Q: The target is a cytoplasmic protein from candidate-phyla bacteria: MPDRFFIGSCNLDLHVDSCQSLKDKRRIITSLKEKVKNRYNVAMCEFGDLSLWQRTRLGVVTCGNNKQHVDSSLKAVLDYIRKFRAISVVDFDIHVS

The starting antibody Fv, numbered sequentially along its heavy (HC) and light (LC) chains, is: VH: QVQLQESGPGLVKPSETLSLTCTVSGFSVHNHIWHWVRQAPGKGLEWLGVIDSPDNTKYNTPFTSRLTISVDTSKNQFSLKLSSVTAADTAVYYCARLSLYDQSHWGQGTLVTVSS VL: EIVLTQSPDFQSVTPKEKVTITCRASQSVNTYLHWYQQKPDQSPKLLIKHASTLVSGIPSRFSGSGSGTDFTLTINSLEAEDAATYYCQQLFDLPFTFGQGTKLEIK

Here is the predicted structure of the unmutated complex.
Amino acid sequence: MPDRFFIGSCNLDLHVDSCQSLKDKRRIITSLKEKVKNRYNVAMCEFGDLSLWQRTRLGVVTCGNNKQHVDSSLKAVLDYIRKFRAISVVDFDIHVS
Amino acid sequence: QVQLQESGPGLVKPSETLSLTCTVSGFSVHNHIWHWVRQAPGKGLEWLGVIDSPDNTKYNTPFTSRLTISVDTSKNQFSLKLSSVTAADTAVYYCARLSLYDQSHWGQGTLVTVSS
Amino acid sequence: EIVLTQSPDFQSVTPKEKVTITCRASQSVNTYLHWYQQKPDQSPKLLIKHASTLVSGIPSRFSGSGSGTDFTLTINSLEAEDAATYYCQQLFDLPFTFGQGTKLEIK
Repeated sequence: MPDRFFIGSCNLDLHVDSCQSLKDKRRIITSLKEKVKNRYNVAMCEFGDLSLWQRTRLGVVTCGNNKQHVDSSLKAVLDYIRKFRAISVVDFDIHVS
Repeated sequence: QVQLQESGPGLVKPSETLSLTCTVSGFSVHNHIWHWVRQAPGKGLEWLGVIDSPDNTKYNTPFTSRLTISVDTSKNQFSLKLSSVTAADTAVYYCARLSLYDQSHWGQGTLVTVSS
Repeated sequence: EIVLTQSPDFQSVTPKEKVTITCRASQSVNTYLHWYQQKPDQSPKLLIKHASTLVSGIPSRFSGSGSGTDFTLTINSLEAEDAATYYCQQLFDLPFTFGQGTKLEIK
């Protein structure tokens, strides 16, 4: 059997609800990232809309040896993020390669 | 090929509930975010609301008390219910995917007339 | 709520002319401003996303510019098929509002 290695990513465009400052946004997003990373084996970064307090763009990356398992892991992370009341997901995009 | 198709009654009586379903093909409804938009005859586009997941909906302010958007993943559909309708709710109703990452997708639209 | 005001409401234009349509937001929407074309009895069609990015398959005579509160859709050398109503929409802040529309007709 050939060795298999898949990388998956999820890009999220988030609206930060009822946020009144960049400090509020950073607190909310830092908490979100910590909770996700504590629960799932992923790397995360905030890569867009850094100076805005209403919006942020997050990247989530993971890997595995089964393409469907990588895809399902990212969908599970997305479903977890979707439950946070302080944010709204405006759009997302999942890729596995 | 991605396709969205609205279905439901074309005529609704005042004070009743307008109910529409959007059937999605080519995409899994769970993997995307879905919008409802309407257009009164001769008028502009009006954003109604969005659903990300069964527990995550947002509605335009005038509709927060009357509008419910829901998703049925087993049927690959999402739906709109608008209660207590009046003649002002007569419009073409569109379901749509409004993506930031790729093309947008719209249903063909369905006219709903509110009349006695 | 962010109000988008388009100008003009209506314009009758000669083919081959340059057409400019503006959209002004009541507060900043950064670059989260999109342009749609809608022909009679048809669904809206996305032309420009993120203020200035031309959607794949849209003719290069269409372009968009602006950021913050002031945005412009330009049709360079109008074709007869471009007769339609044009809408801007912001996807920056809820609710995701549309402009009132600009109708272009051919003289």

A: All structures and outcomes here come from computational prediction, not from experiment.

Q: The first mutant is LC F to S at position 96, where the phenylalanine rests against target V90. Is that a gain or a loss for binding?

A: Seemingly neither; the prediction is a wash. Serine makes no lasting target contact. LC D93 now leans on target H15, while hydrogen bonds disappear from HC H30 to target D79 and R82, and from HC S99 to target D91. The ring appears dispensable, but the starting sequence remains the working design.

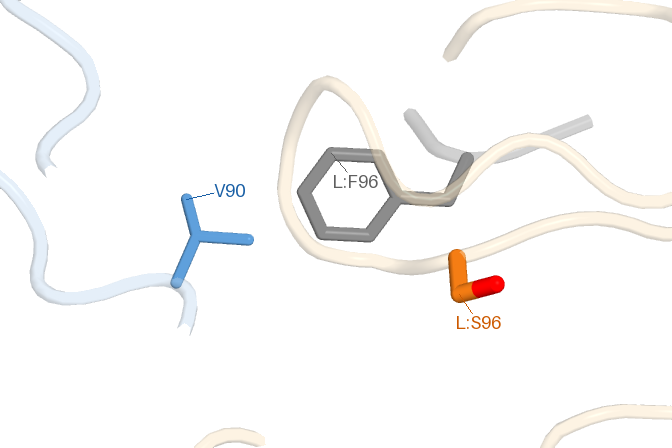
LC F to S at position 96 beside target V90, with the old side chain gray, the new one orange and target residues blue. Dashes in these pictures mark polar contacts in a single prediction; the description keeps to bonds found in a majority of the models.

Q: Take HC N to K at position 31 with LC F to H at position 92. The asparagine grazes target K75 and F92. The phenylalanine lies against target L52, Q54 and R55, its backbone hydrogen-bonding to R55. Should I expect a boost?

A: No, expect a steep decline. The mutant cannot be placed reliably on the target. A smaller, more polar ring may cover that patch poorly, but the two substitutions' effects cannot be separated.

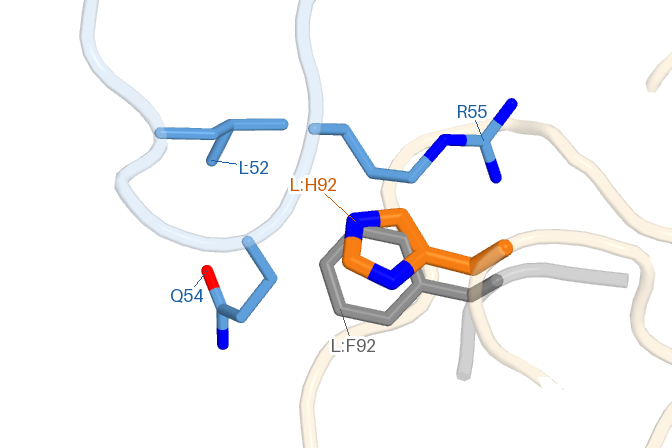
LC F to H at position 92, overlaid on the working design's pose, with target L52, Q54 and R55.

Q: What is the expected affinity change for HC H to L at position 30? The histidine hydrogen-bonds to D79 on a target helix, and through its backbone to target R82.

A: None to speak of. Leucine loses the D79 bond and keeps the backbone one. New hydrogen bonds, from the HC H32 backbone to target R82 and from HC N56 to the target I87 backbone, may compensate.

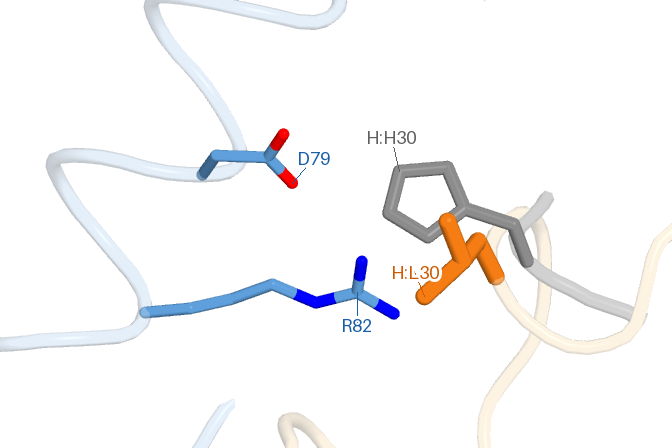
HC H to L at position 30, with target D79 and R82.

Q: And HC H to F at position 32, which only brushes target R82 and F92: gain or loss?

A: Neither, by the prediction. Phenylalanine brushes the same residues, so this ring probably contributes little directly.

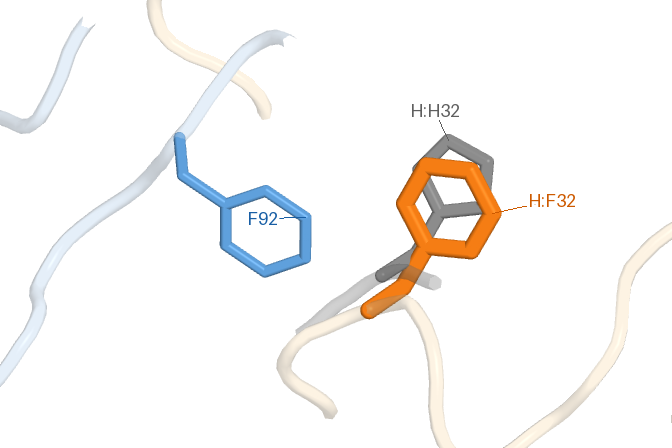
HC H to F at position 32, with target F92.

Q: Should LC L to I at position 91 boost binding? The leucine's backbone hydrogen-bonds to target R55.

A: No, expect no real change. Isoleucine keeps that bond, presumably because it needs only the main chain.

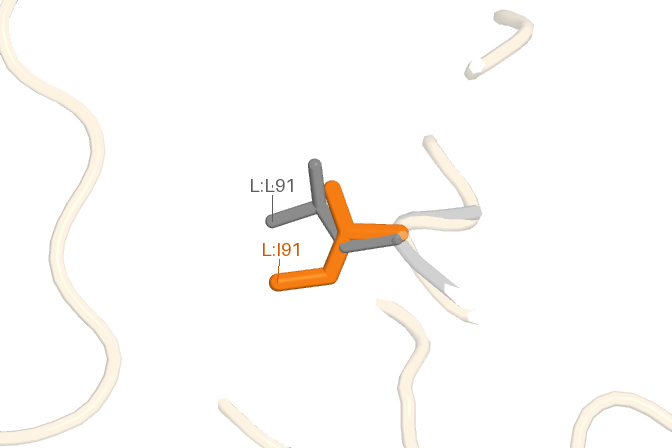
LC L to I at position 91, with no target residue near enough to show.

Q: Next is HC I to K at position 33 with LC Y to H at position 32. The isoleucine sits on the target strand from V89 through F92. The tyrosine presses against target D49 and R55 and hydrogen-bonds to D49. What affinity change is expected?

A: A predicted decrease, with no dependable bound structure. Lysine may bury a charge against a largely nonpolar stretch, and histidine may fall short of D49. Either could be responsible.

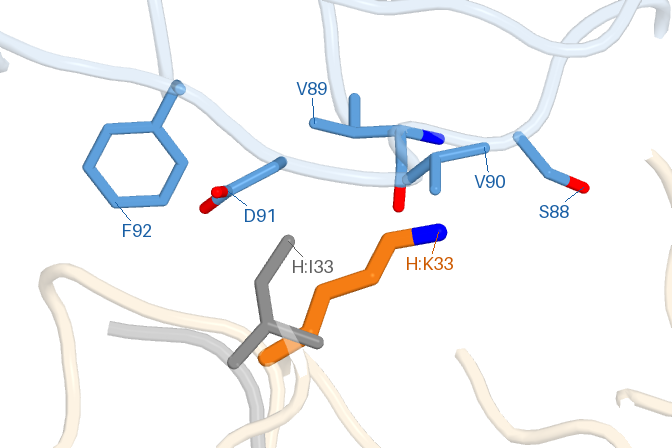
HC I to K at position 33, overlaid on the working design's pose, with target S88 through F92.

Q: Consider HC D to G at position 52 with HC Y to G at position 101. The aspartate holds target R82 through packing, a salt bridge and a backbone hydrogen bond. The tyrosine covers target N11, D13, D91, F92 and D93, hydrogen-bonding to D13. Gain or loss?

A: A large predicted loss, and the binding arrangement becomes uncertain. Glycine removes both side chains and may loosen both loops, though neither substitution can be blamed alone.

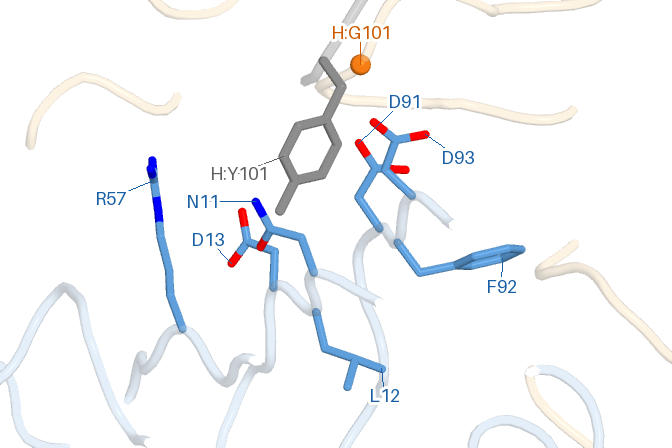
HC Y to G at position 101, with target N11, D13, D91, F92 and D93.

Q: Should I expect a boost from HC Y to R at position 101, replacing that same tyrosine over those target strands?

A: Yes, a boost is predicted, and this becomes the working design. Arginine still lies against target N11, D91, F92 and D93. It forms salt bridges with D13 and D91, a hydrogen bond to the N11 backbone, and another from its own backbone to D91. Matching this acidic patch probably outweighs the nearby positive charge of target R57.

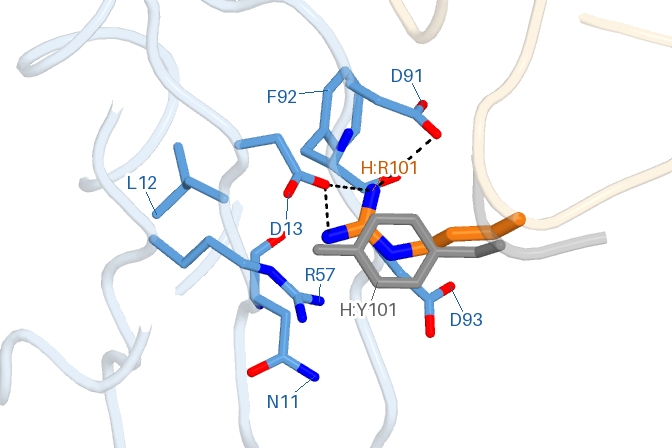
HC Y to R at position 101, with target N11, D13, R57, D91, F92 and D93.

Q: What change is expected from LC N to S at position 30 with LC V to L at position 55? The asparagine rests on target L52; the valine has no consistent target contact.

A: An increase in predicted affinity, so both join the working design. Serine only skims L52, and leucine makes no stable contact either. The contacts do not explain the gain or show which substitution matters.

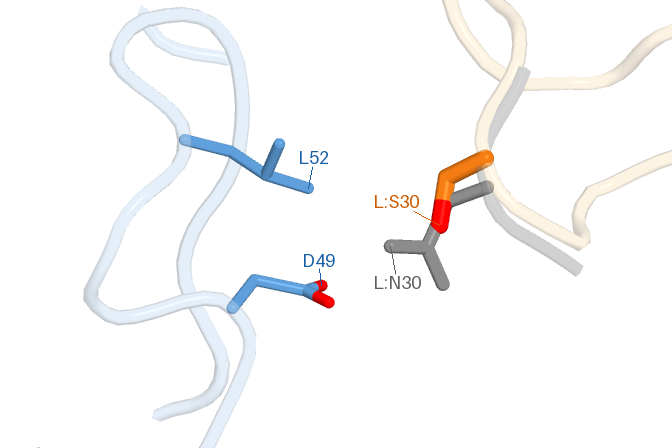
LC N to S at position 30, with target D49 and L52.

Q: Is LC Y to R at position 32 a gain or a loss? This is the tyrosine that lies against target R55 and hydrogen-bonds to target D49.

A: A heavy loss in the prediction, with no trustworthy placement. Arginine could in principle pair with D49, but it probably cannot reproduce the ring's fit, and target R55 and R57 may repel it.

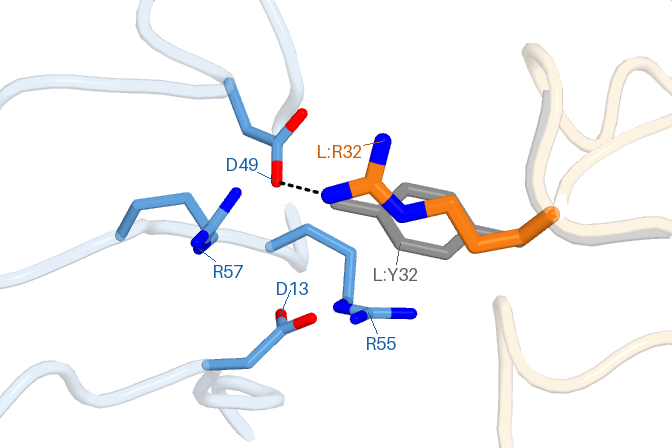
LC Y to R at position 32, with target D13, D49, R55 and R57.

Q: Would LC Y to Q at position 32, at that same contact with target D49 and R55, boost binding?

A: No, expect a sharp decline. Glutamine loses D49 and scarcely reaches R55, and the backbone bond from LC F92 to target R55 also goes. Since glutamine is neutral, the missing tyrosine looks like the main problem.

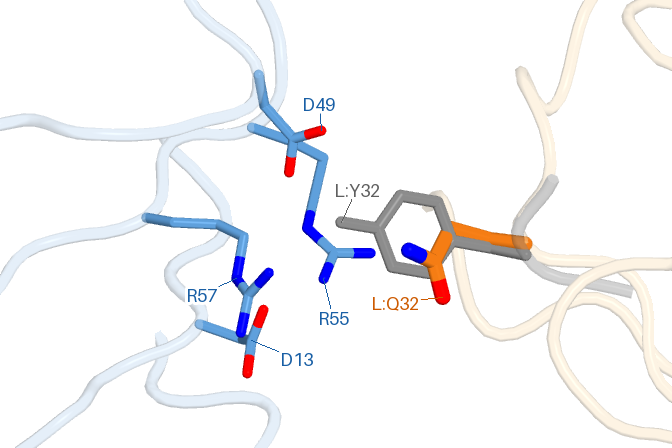
LC Y to Q at position 32, with target D13, D49, R55 and R57.

Q: What is expected from LC Y to E at position 32 with LC L to Q at position 91? Both original residues engage target R55, and the tyrosine also holds target D49.

A: A large decrease in predicted affinity. Glutamate trades those contacts for a salt bridge with target R57, while glutamine keeps the backbone bond to R55. HC R101 gains packing with target N11 and a salt bridge with target D93. However, HC H30 loses its bond to target D79, and HC D52 and HC L100 lose packing with target V89 and D13, respectively. New charge pairs seemingly cannot replace the ring, though the glutamine may share the blame.

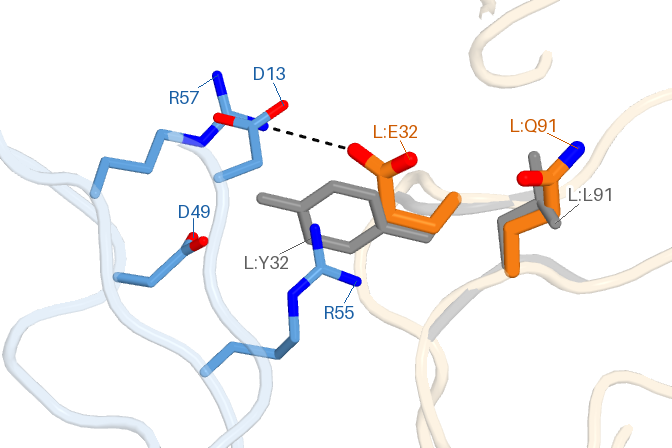
LC Y to E at position 32 and L to Q at position 91, with target D13, D49, R55 and R57.

Q: How about LC L to F at position 94, where leucine sits against target H15: gain or loss?

A: A large predicted gain, carried into the working design. Phenylalanine keeps H15 and also reaches target S88. HC H30 adds a hydrogen bond to target R82, while HC D52 gives up its backbone bond to R82 and its packing with target V89. The broader ring probably covers this strand surface more fully.

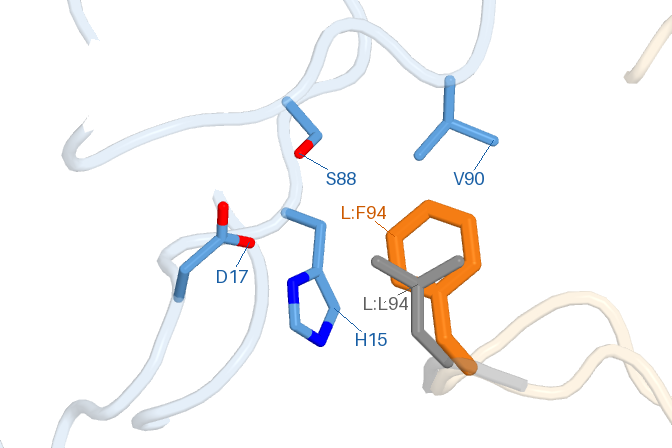
LC L to F at position 94, with target H15, D17, S88 and V90.

Q: Should I expect a boost from LC L to F at position 91, whose backbone bonds to target R55?

A: No, expect about the same binding. The bond persists and the ring adds no contact, again suggesting a main-chain role.

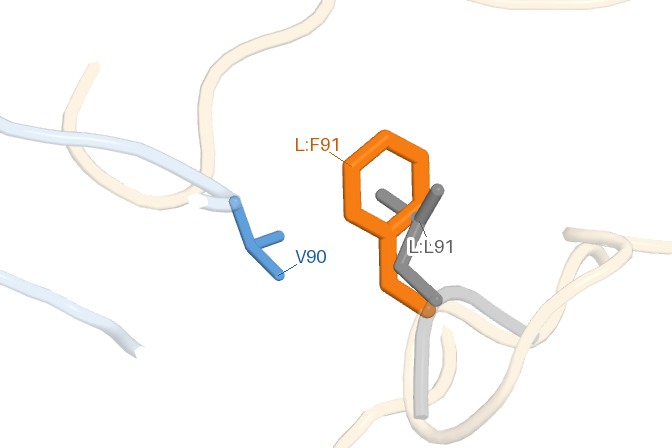
LC L to F at position 91, with target V90.

Q: What is the expected affinity change for LC D to N at position 93? The aspartate hydrogen-bonds to target H15.

A: Essentially none. Asparagine makes that bond too, so the charge appears unnecessary.

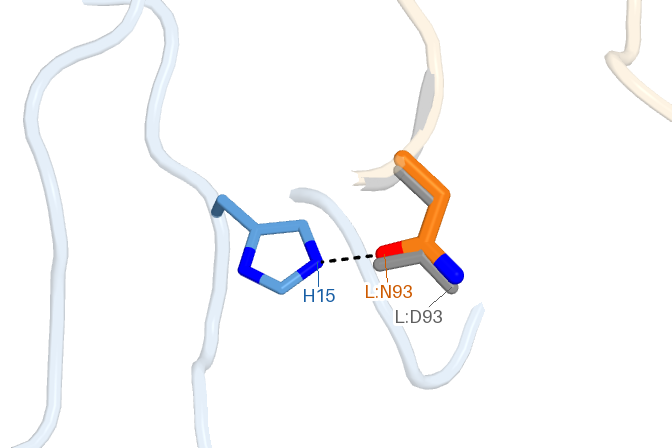
LC D to N at position 93, with target H15.

Q: Which design ranks best overall?

A: The one combining HC Y to R at position 101 with LC N to S at position 30, V to L at position 55 and L to F at position 94. It has a confidently modelled interface and is predicted to bind far better than the start: VH: QVQLQESGPGLVKPSETLSLTCTVSGFSVHNHIWHWVRQAPGKGLEWLGVIDSPDNTKYNTPFTSRLTISVDTSKNQFSLKLSSVTAADTAVYYCARLSLRDQSHWGQGTLVTVSS VL: EIVLTQSPDFQSVTPKEKVTITCRASQSVSTYLHWYQQKPDQSPKLLIKHASTLLSGIPSRFSGSGSGTDFTLTINSLEAEDAATYYCQQLFDFPFTFGQGTKLEIK

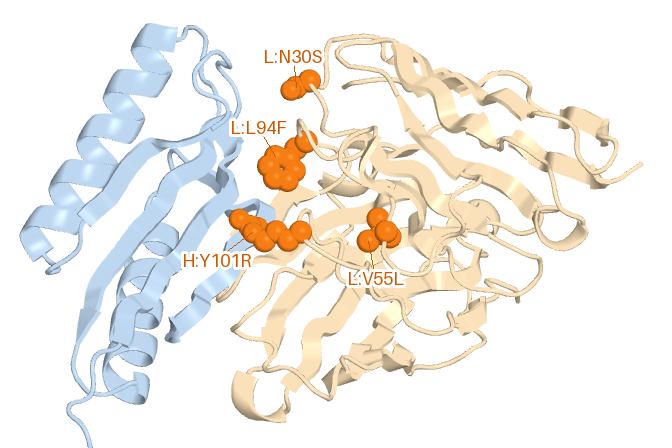
The final complex, with the target pale blue, the binder pale orange and side chains that differ from the start as orange spheres.

Q: What does this target want from a binder?

A: The predictions favor arginine at HC 101 facing target D13 and D91, phenylalanine at LC 94 across target H15 and S88, and tyrosine at LC 32 against target D49 and R55. Less certainly, because the evidence comes from paired substitutions, they favor nonpolar HC I33 on the target strand, acidic HC D52 at target R82, aromatic LC F92 over target L52, Q54 and R55, and LC S30 together with LC L55. HC 30 and 32 and LC 91, 93 and 96 tolerate the single substitutions tried. Avoid trading LC Y32 for a charged or flexible polar side chain, even when a salt bridge looks within reach.